Comparing antibody variants against mouse NFAT activation molecule 1

The target is the Ig-like V-type domain of mouse NFAT activation molecule 1: LPIMVSLANTDVFFSCRIEDFTRLQRDLPVKLFHTDIHGRRRWEKQINCQHRPGMENHTRDCMVKLSQANTSATGIYYFIVEGEETYQSDGVVILVR

The starting antibody Fv, numbered sequentially along each chain, is: VH: QVQLQESGPGLVKPSETLSLTCTVSGFFVFLADLHWVRQAPGKGLEWLGVIDYDEKTYYNTPFTSRLTISVDTSKNQFSLKLSSVTAADTAVYYCARRQFPRSDHWGQGTLVTVSS VL: EIVLTQSPDFQSVTPKEKVTITCRASQSVGTALHWYQQKPDQSPKLLIKHASTLESGIPSRFSGSGSGTDFTLTINSLEAEDAATYYCQQRYSKRATFGQGTKLEIK

Predicted structure:
Amino acid sequence: LPIMVSLANTDVFFSCRIEDFTRLQRDLPVKLFHTDIHGRRRWEKQINCQHRPGMENHTRDCMVKLSQANTSATGIYYFIVEGEETYQSDGVVILVR
Amino acid sequence: QVQLQESGPGLVKPSETLSLTCTVSGFFVFLADLHWVRQAPGKGLEWLGVIDYDEKTYYNTPFTSRLTISVDTSKNQFSLKLSSVTAADTAVYYCARRQFPRSDHWGQGTLVTVSS
Amino acid sequence: EIVLTQSPDFQSVTPKEKVTITCRASQSVGTALHWYQQKPDQSPKLLIKHASTLESGIPSRFSGSGSGTDFTLTINSLEAEDAATYYCQQRYSKRATFGQGTKLEIK
């Protein structure tokens, strides 16, 4: 799992690329989940991602900005798409200090 | 490096509960859909159930009354309990992570024999 | 329950031949159909994901096709190491299921 370290009160950026592996996933909502390091769900939200036409596989790039993150933003962030199969990213650990 | 390893008693008496643990490394158990699959000697693969990232469980229909899958995040493990076993439950038991969109990861399997 | 029926159950084949194995689902599974290879005393190994996508490290002689209810695994030039049992699996439902398996042996 990649780990990103950031200073408190700075913007944190991270991203994920979601592959259109059956073309049936291309327009489904993308959810971003945040948990603490013990796996307890803190929140989830639907996010918008940009389609990338002209690629071998049609994909979406999801960029996330956490504005002025404080220590409560520390934890694990991952992406879910509920389609034919559930897509789940590996996740990223954000440590704010 | 993702790794899964099954552990538990190799011999279980009829009518007792079969209990197995899968210890994982290279990922956190709460970030994945975690599956149990078994294979009776000389038979095909039989999907038993899954615990998903939301800790929701889905069981193969014949097992819904006997099967419990759970996760222990503090030990990075997930487990299977199968109650009221008979000789028909003798099988190699596999734990697996379905890592969509990429690859599966499977344990090596552990044989559990149900015999008096 | 989504039932997957494979054909044939068993096939004995000469090296270099083309082998075709089919999997039929009792209801549509879209493209959420995956193929596994299992050799004796080994864990299953993923070959083809999402009906037609070759898993990394799998030889190009393997290919998959189909959608909905009818799926095919093809081995274009059989090698001796391809002797194994092959399973299809659907993951369309949270309750995944496997086909009954197809055993390939080398003559």

All structures and binding effects here are computed rather than measured.

The first design combines heavy Y53->K and F100->V with light G30->K and R91->H. The predicted effect is weaker binding, so the start remains the parent sequence. In the parent, heavy Y53 lies against target F33, I80 and Q88, heavy F100 meets target F21 and Y87, and light R91 forms a salt bridge with target E85. These contacts are all at risk, but the variant has no reliable pose to show which suffer.

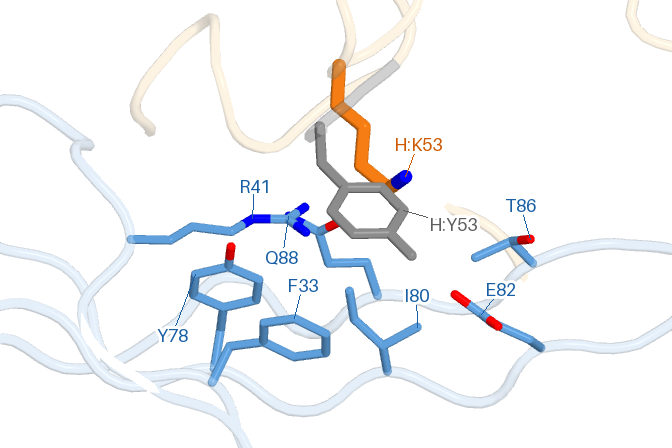
Heavy Y53->K near target F33, I80 and E82, with the old side chain gray, the new one orange and target residues blue. In every panel, a dashed line is a polar contact in that particular model; only those that persist from model to model count as bonds in the text.

Once heavy R98->H and light A32->H are made, the antibody is expected to grip far more loosely. In the parent, heavy R98 only grazes target E85, while light A32 rests against it. A histidine ring may not fit where alanine does, though the variant's placement is too uncertain to tell.

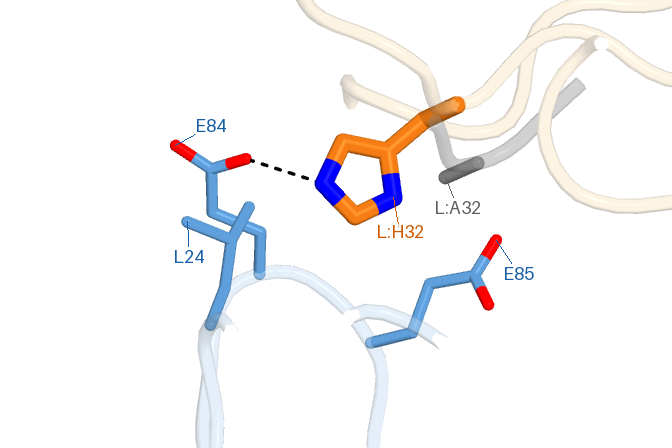
Light A32->H beside target L24, E84 and E85.

For heavy F30->N with F100->V, predicted affinity shows no real departure from the parent sequence, which is kept whenever there is a tie. Heavy N30 trades ring packing against target H38, G39 and I76 for a hydrogen bond to the G39 backbone. Heavy V100 still reaches target F21 and Y87, and its backbone bonds to that of target Q88. The new polar contacts may offset the lost packing.

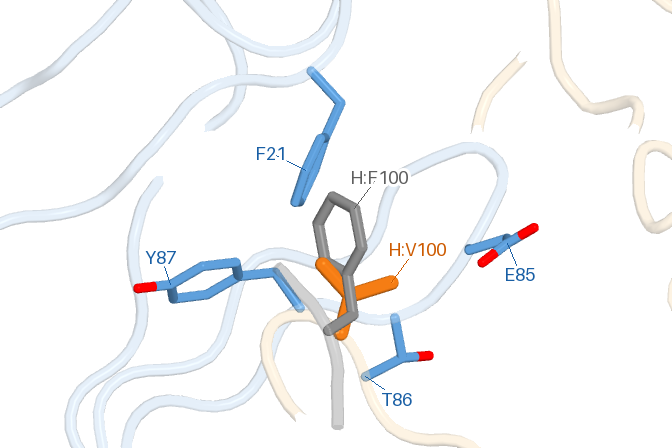
Heavy F100->V among target F21, E85 and Y87.

The expected effect of heavy F100->V alone is that binding gets neither stronger nor weaker. Valine touches target F21 and Y87 as phenylalanine does, suggesting that this aromatic patch accepts a smaller hydrophobic partner.

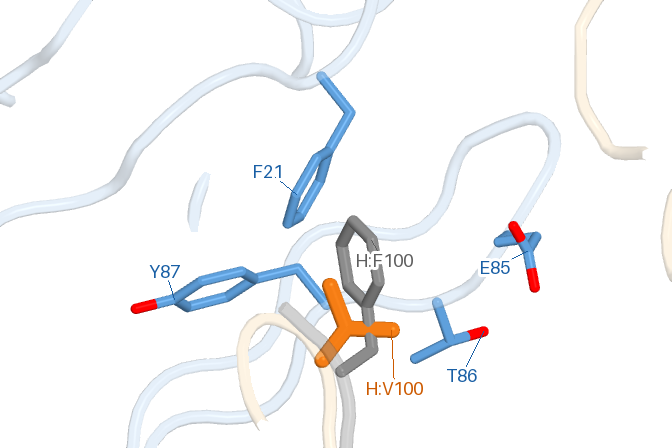
Heavy F100->V facing target F21 and Y87.

With heavy F30->Y, the modelled grip is about as tight as the parent's. The ring stays on target G39 and I76 and exchanges target H38 for T35, so the added hydroxyl seems to bring little.

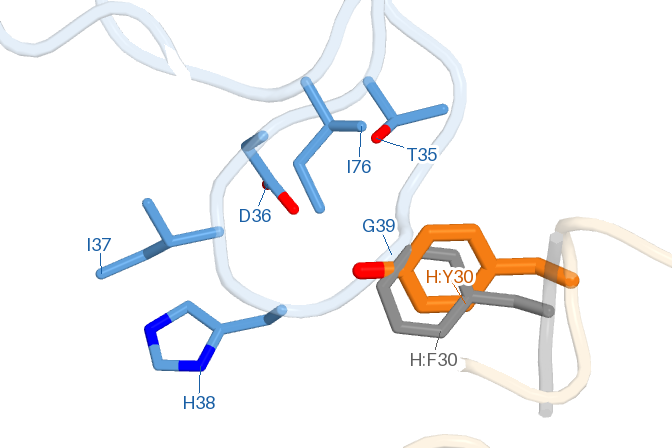
Heavy F30->Y near target T35, H38, G39 and I76.

Heavy L31->M with Y53->S leaves computed affinity about level. Heavy M31 keeps leucine's contacts and extends to target D90. Heavy S53 gives up tyrosine's packing on target F33 and I80 and its hydrogen bond to target E82. Either those contacts are dispensable here or methionine compensates.

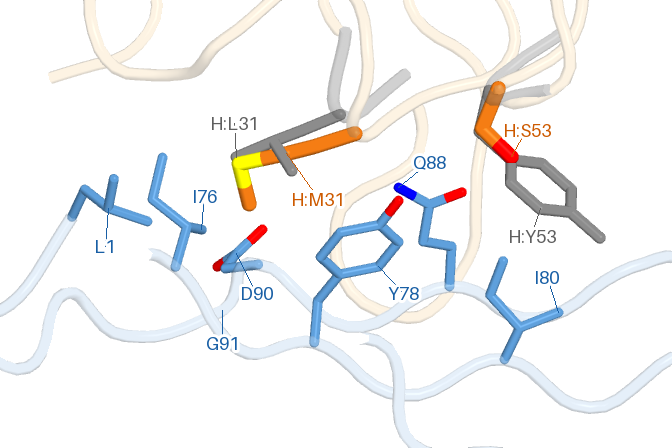
Heavy L31->M and Y53->S with target Y78, I80, Q88 and D90.

The predicted effect of heavy R97->D and P101->R with light G30->E and K94->R is much weaker binding. Heavy P101 normally leans on target Y87, while the other positions only skim the target. Aspartate at heavy 97 could repel nearby target D90, but there is no dependable pose to check this against.

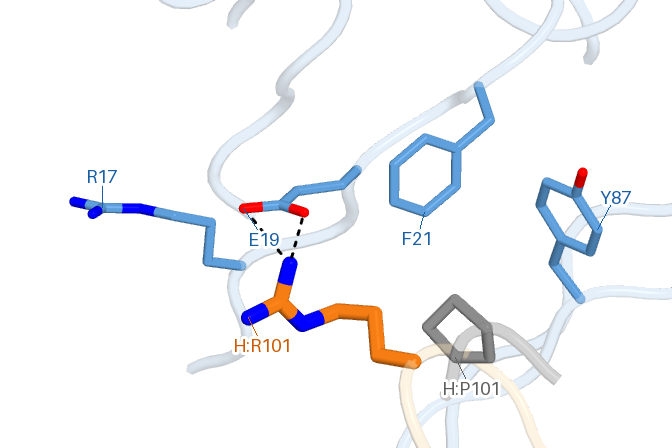
Heavy P101->R near target E19, F21 and Y87.

Once heavy D54->E is made, the antibody is predicted to hold on about as tightly as before. Glutamate preserves the salt bridge to target R41 and adds some packing against it. Either length of acidic side chain appears to serve.

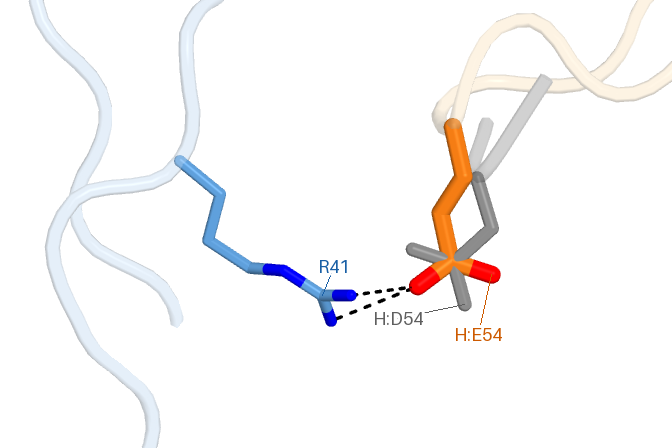
Heavy D54->E opposite target R41.

For heavy F28->N, F30->V, Y53->W and R97->G, computed affinity declines steeply. The mutations remove both phenylalanine rings that cover target I76 and enlarge the ring beside target F33 and I80. Lost hydrophobic cover is a plausible cost, although no trustworthy structure emerges and no single mutation can be blamed.

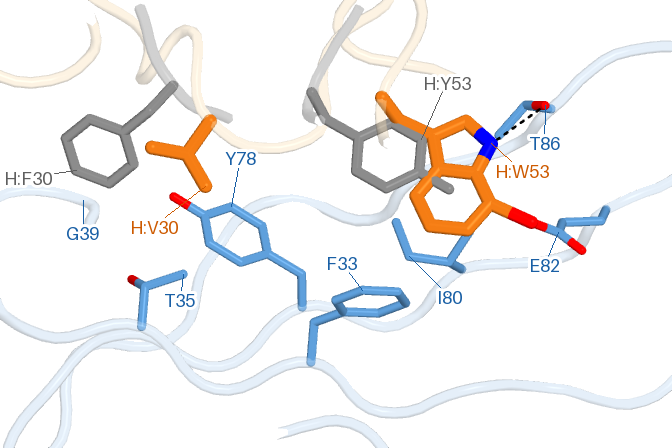
Heavy Y53->W and F30->V with target F33, G39, I76 and I80.

Heavy L31->D, Y53->I and R97->I with light G30->A are expected to make binding far weaker. In the parent, heavy L31 nestles against target L1, I76 and Y78, a largely nonpolar surface where aspartate would be costly to bury. That remains an inference, since the variant cannot be placed with confidence.

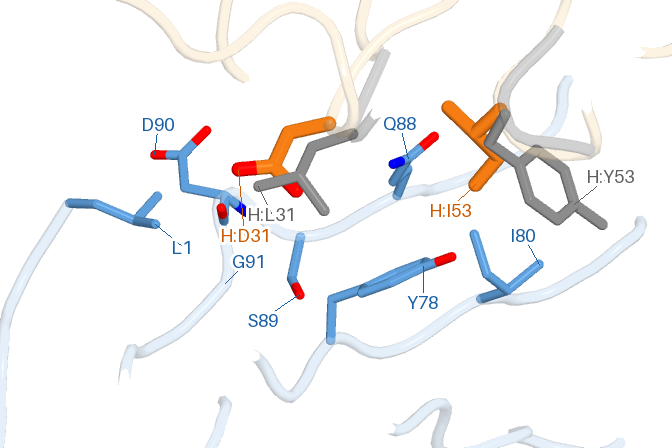
Heavy Y53->I and L31->D, laid onto the parent's pose, near target L1, Y78, I80 and D90.

With heavy L31->I, the antibody is predicted to grip more tightly, and this design becomes the parent sequence. Isoleucine keeps target Y78 and gains D90, while giving up target L1, I76 and a backbone hydrogen bond to Q88. Nearby, heavy D33 now hydrogen-bonds to target Q88. Branching closer to the backbone may settle the loop differently, so the benefit could come through a neighbour.

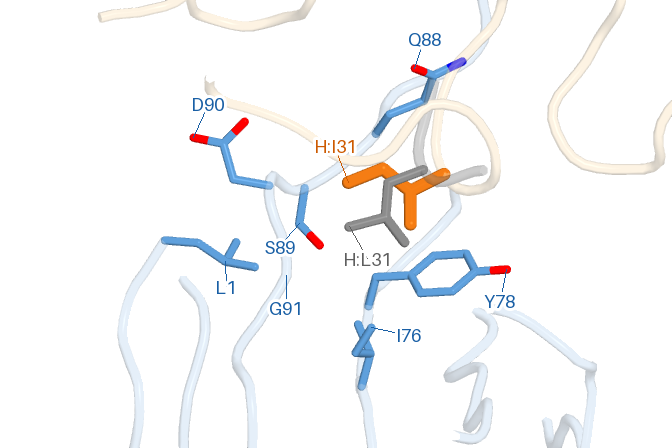
Heavy L31->I among target I76, Y78, Q88 and D90.

For heavy F30->W, R98->K and Q99->M with light Y92->K, predicted affinity improves, and all four mutations enter the parent sequence. Heavy W30 spreads over target I37, H38, G39 and Y78 and hydrogen-bonds to target T35, which a phenylalanine side chain cannot do. Heavy M99 replaces a hydrogen bond to target D90 with packing on S89 and D90. Both new lysines hardly touch the target, but light S93 gains a backbone bond with target E84, and light K94 a salt bridge with target E82. The credit belongs to the set.

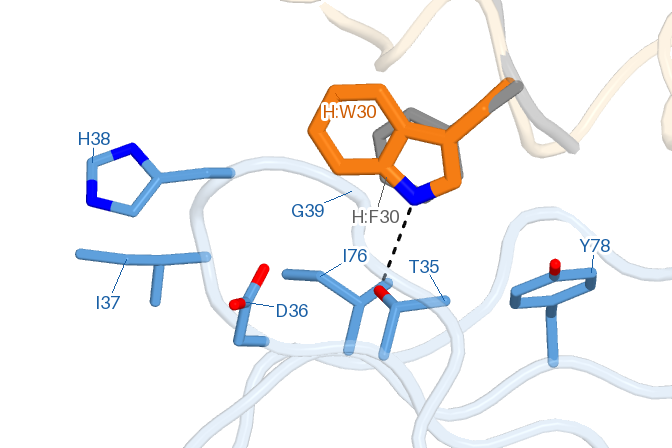
Heavy F30->W beside target T35, I37, H38, G39 and Y78.

The expected effect of heavy K98->F with M99->Q is stronger binding, and both are carried into the parent sequence. Heavy F98 bonds to target Q88 through its backbone, so its ring may act by shaping the loop. The restored heavy Q99 hydrogen-bonds to target D90 and the Q88 backbone, and heavy R97 also bonds to target Q88. Together the mutations appear to suit this polar stretch better.

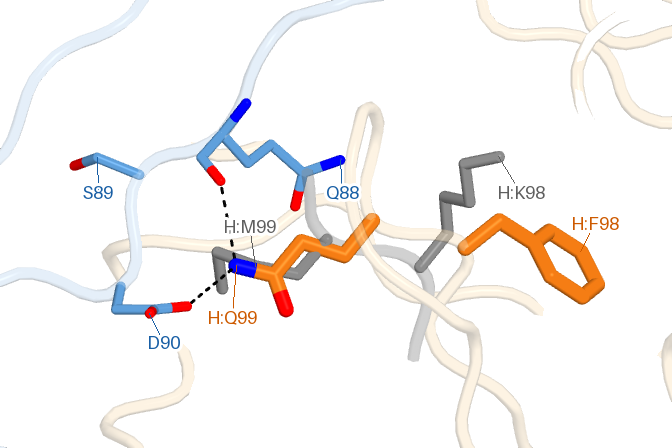
Heavy M99->Q and K98->F along target Q88, S89 and D90.

Once heavy F28->L, I31->L and F98->R and light G30->R are made, the modelled grip is far looser than the parent's. Heavy L28 scarcely reaches target L1 and I76, heavy R98 has no stable contact, and heavy D33 loses its backbone bond to target Q88. Heavy L31 regains its earlier contacts and light R30 meets target L24 and E84, apparently without making up the difference.

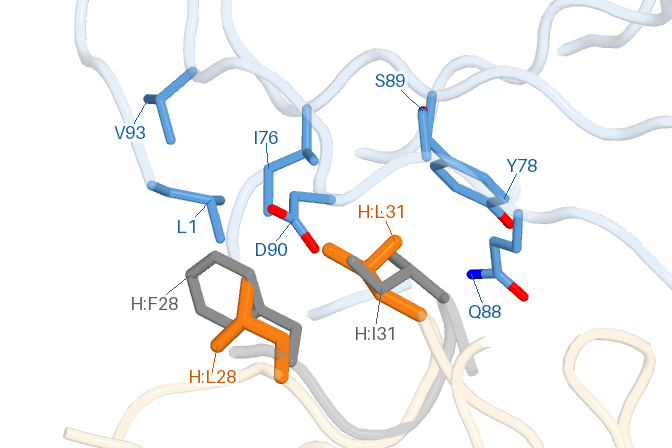
Heavy I31->L and F28->L near target L1, I76, Y78 and Q88.

Heavy R102->N with light K94->S brings a large decline in computed affinity. Heavy N102 keeps only a hydrogen bond to target D90, where arginine makes a salt bridge. Light S94 loses both the salt bridge to target E82 and a hydrogen bond to target T86. These acidic sites seem to favor long, positive partners, though the two losses cannot be weighed separately.

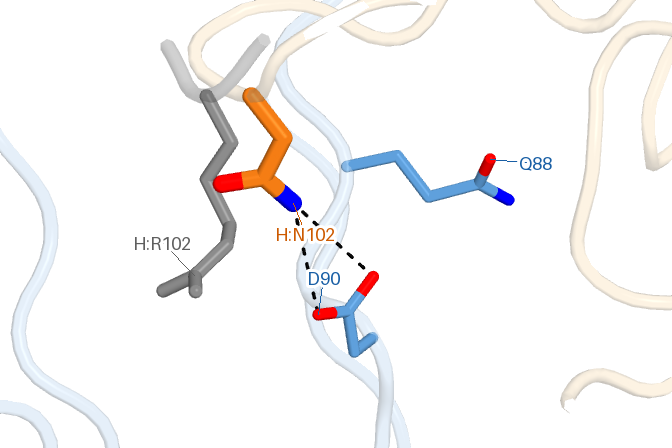
Heavy R102->N beside target Q88 and D90.

The predicted effect of light A32->K is that binding gets much weaker. Lysine keeps contact with target E85 and even adds a salt bridge to target E84, yet heavy D33 and F98 lose their backbone bonds to target Q88. Extra bulk here may nudge the whole antibody out of position, which would also fit the earlier histidine design.

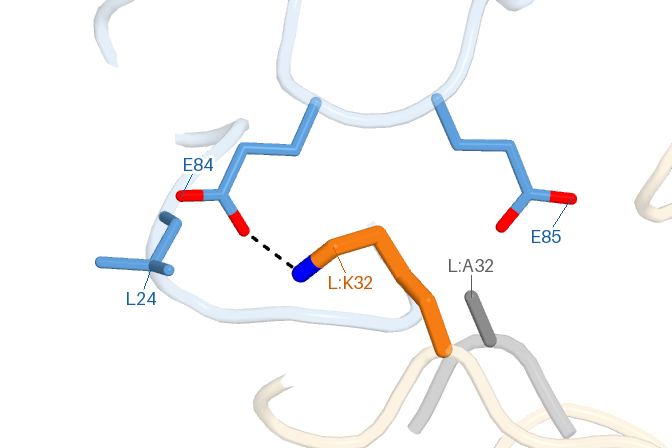
Light A32->K near target L24, E84 and E85.

With heavy G26->P and Y53->R, the antibody is expected to hold the target far more loosely. Heavy R53 touches target Y78 and I80 but loses target F33, E82 and T86, and heavy D33 again loses its backbone bond to target Q88. Heavy P26 gives up only a glancing contact with target L1, but could distort its loop. Because serine is tolerated at heavy 53 in an earlier design, losing tyrosine may not be the whole explanation.

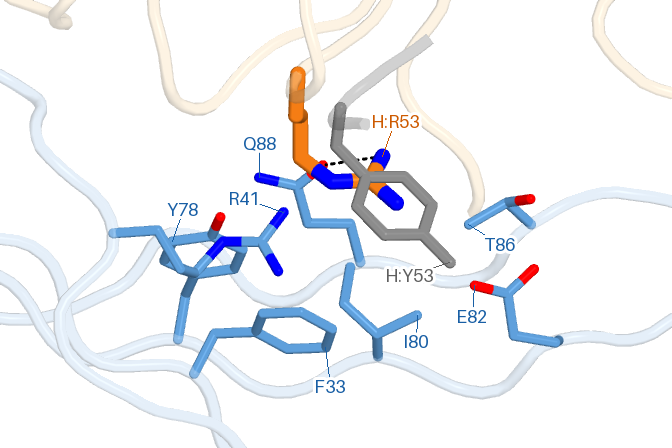
Heavy Y53->R among target F33, Y78, I80 and E82.

The best design overall carries heavy F30->W, L31->I and R98->F and light Y92->K, and is predicted to bind far better than the start. Its sequence is: VH: QVQLQESGPGLVKPSETLSLTCTVSGFFVWIADLHWVRQAPGKGLEWLGVIDYDEKTYYNTPFTSRLTISVDTSKNQFSLKLSSVTAADTAVYYCARFQFPRSDHWGQGTLVTVSS VL: EIVLTQSPDFQSVTPKEKVTITCRASQSVGTALHWYQQKPDQSPKLLIKHASTLESGIPSRFSGSGSGTDFTLTINSLEAEDAATYYCQQRKSKRATFGQGTKLEIK

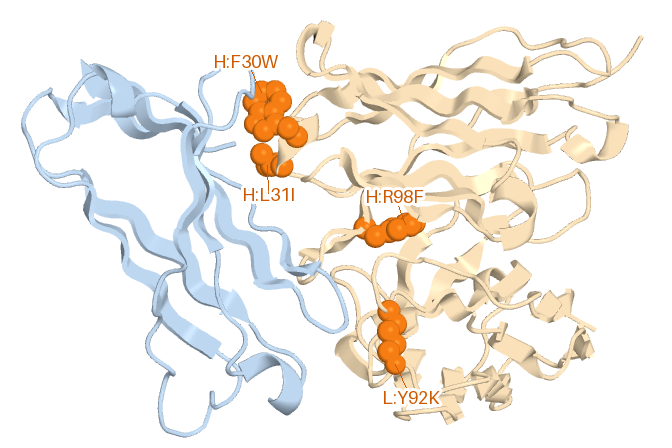
The final complex, with the target pale blue, the antibody pale orange and side chains that differ from the start as orange spheres.

The predictions favor an antibody that surrounds target Q88 with hydrogen bonds, here from heavy D33 and heavy residues 97 to 100, many involving the backbone. Phenylalanine at heavy 98 paired with glutamine at 99 supports this arrangement. The target surface around L1, I76 and Y78 favors hydrophobic cover, best supplied by heavy F28, W30 and I31, while target F21 and Y87 accept phenylalanine or valine at heavy 100. Charged sites favor complementary partners: heavy R102 for target D90, light K94 for target E82, and either acid at heavy 54 for target R41.

The predictions also favor keeping light A32 small and, less certainly because they change only in combinations, retaining heavy Y53, heavy R97 and light G30. They argue against stripping hydrophobic cover, removing the positive partners of target E82 and D90, or adding a local contact at the expense of the bonds around target Q88.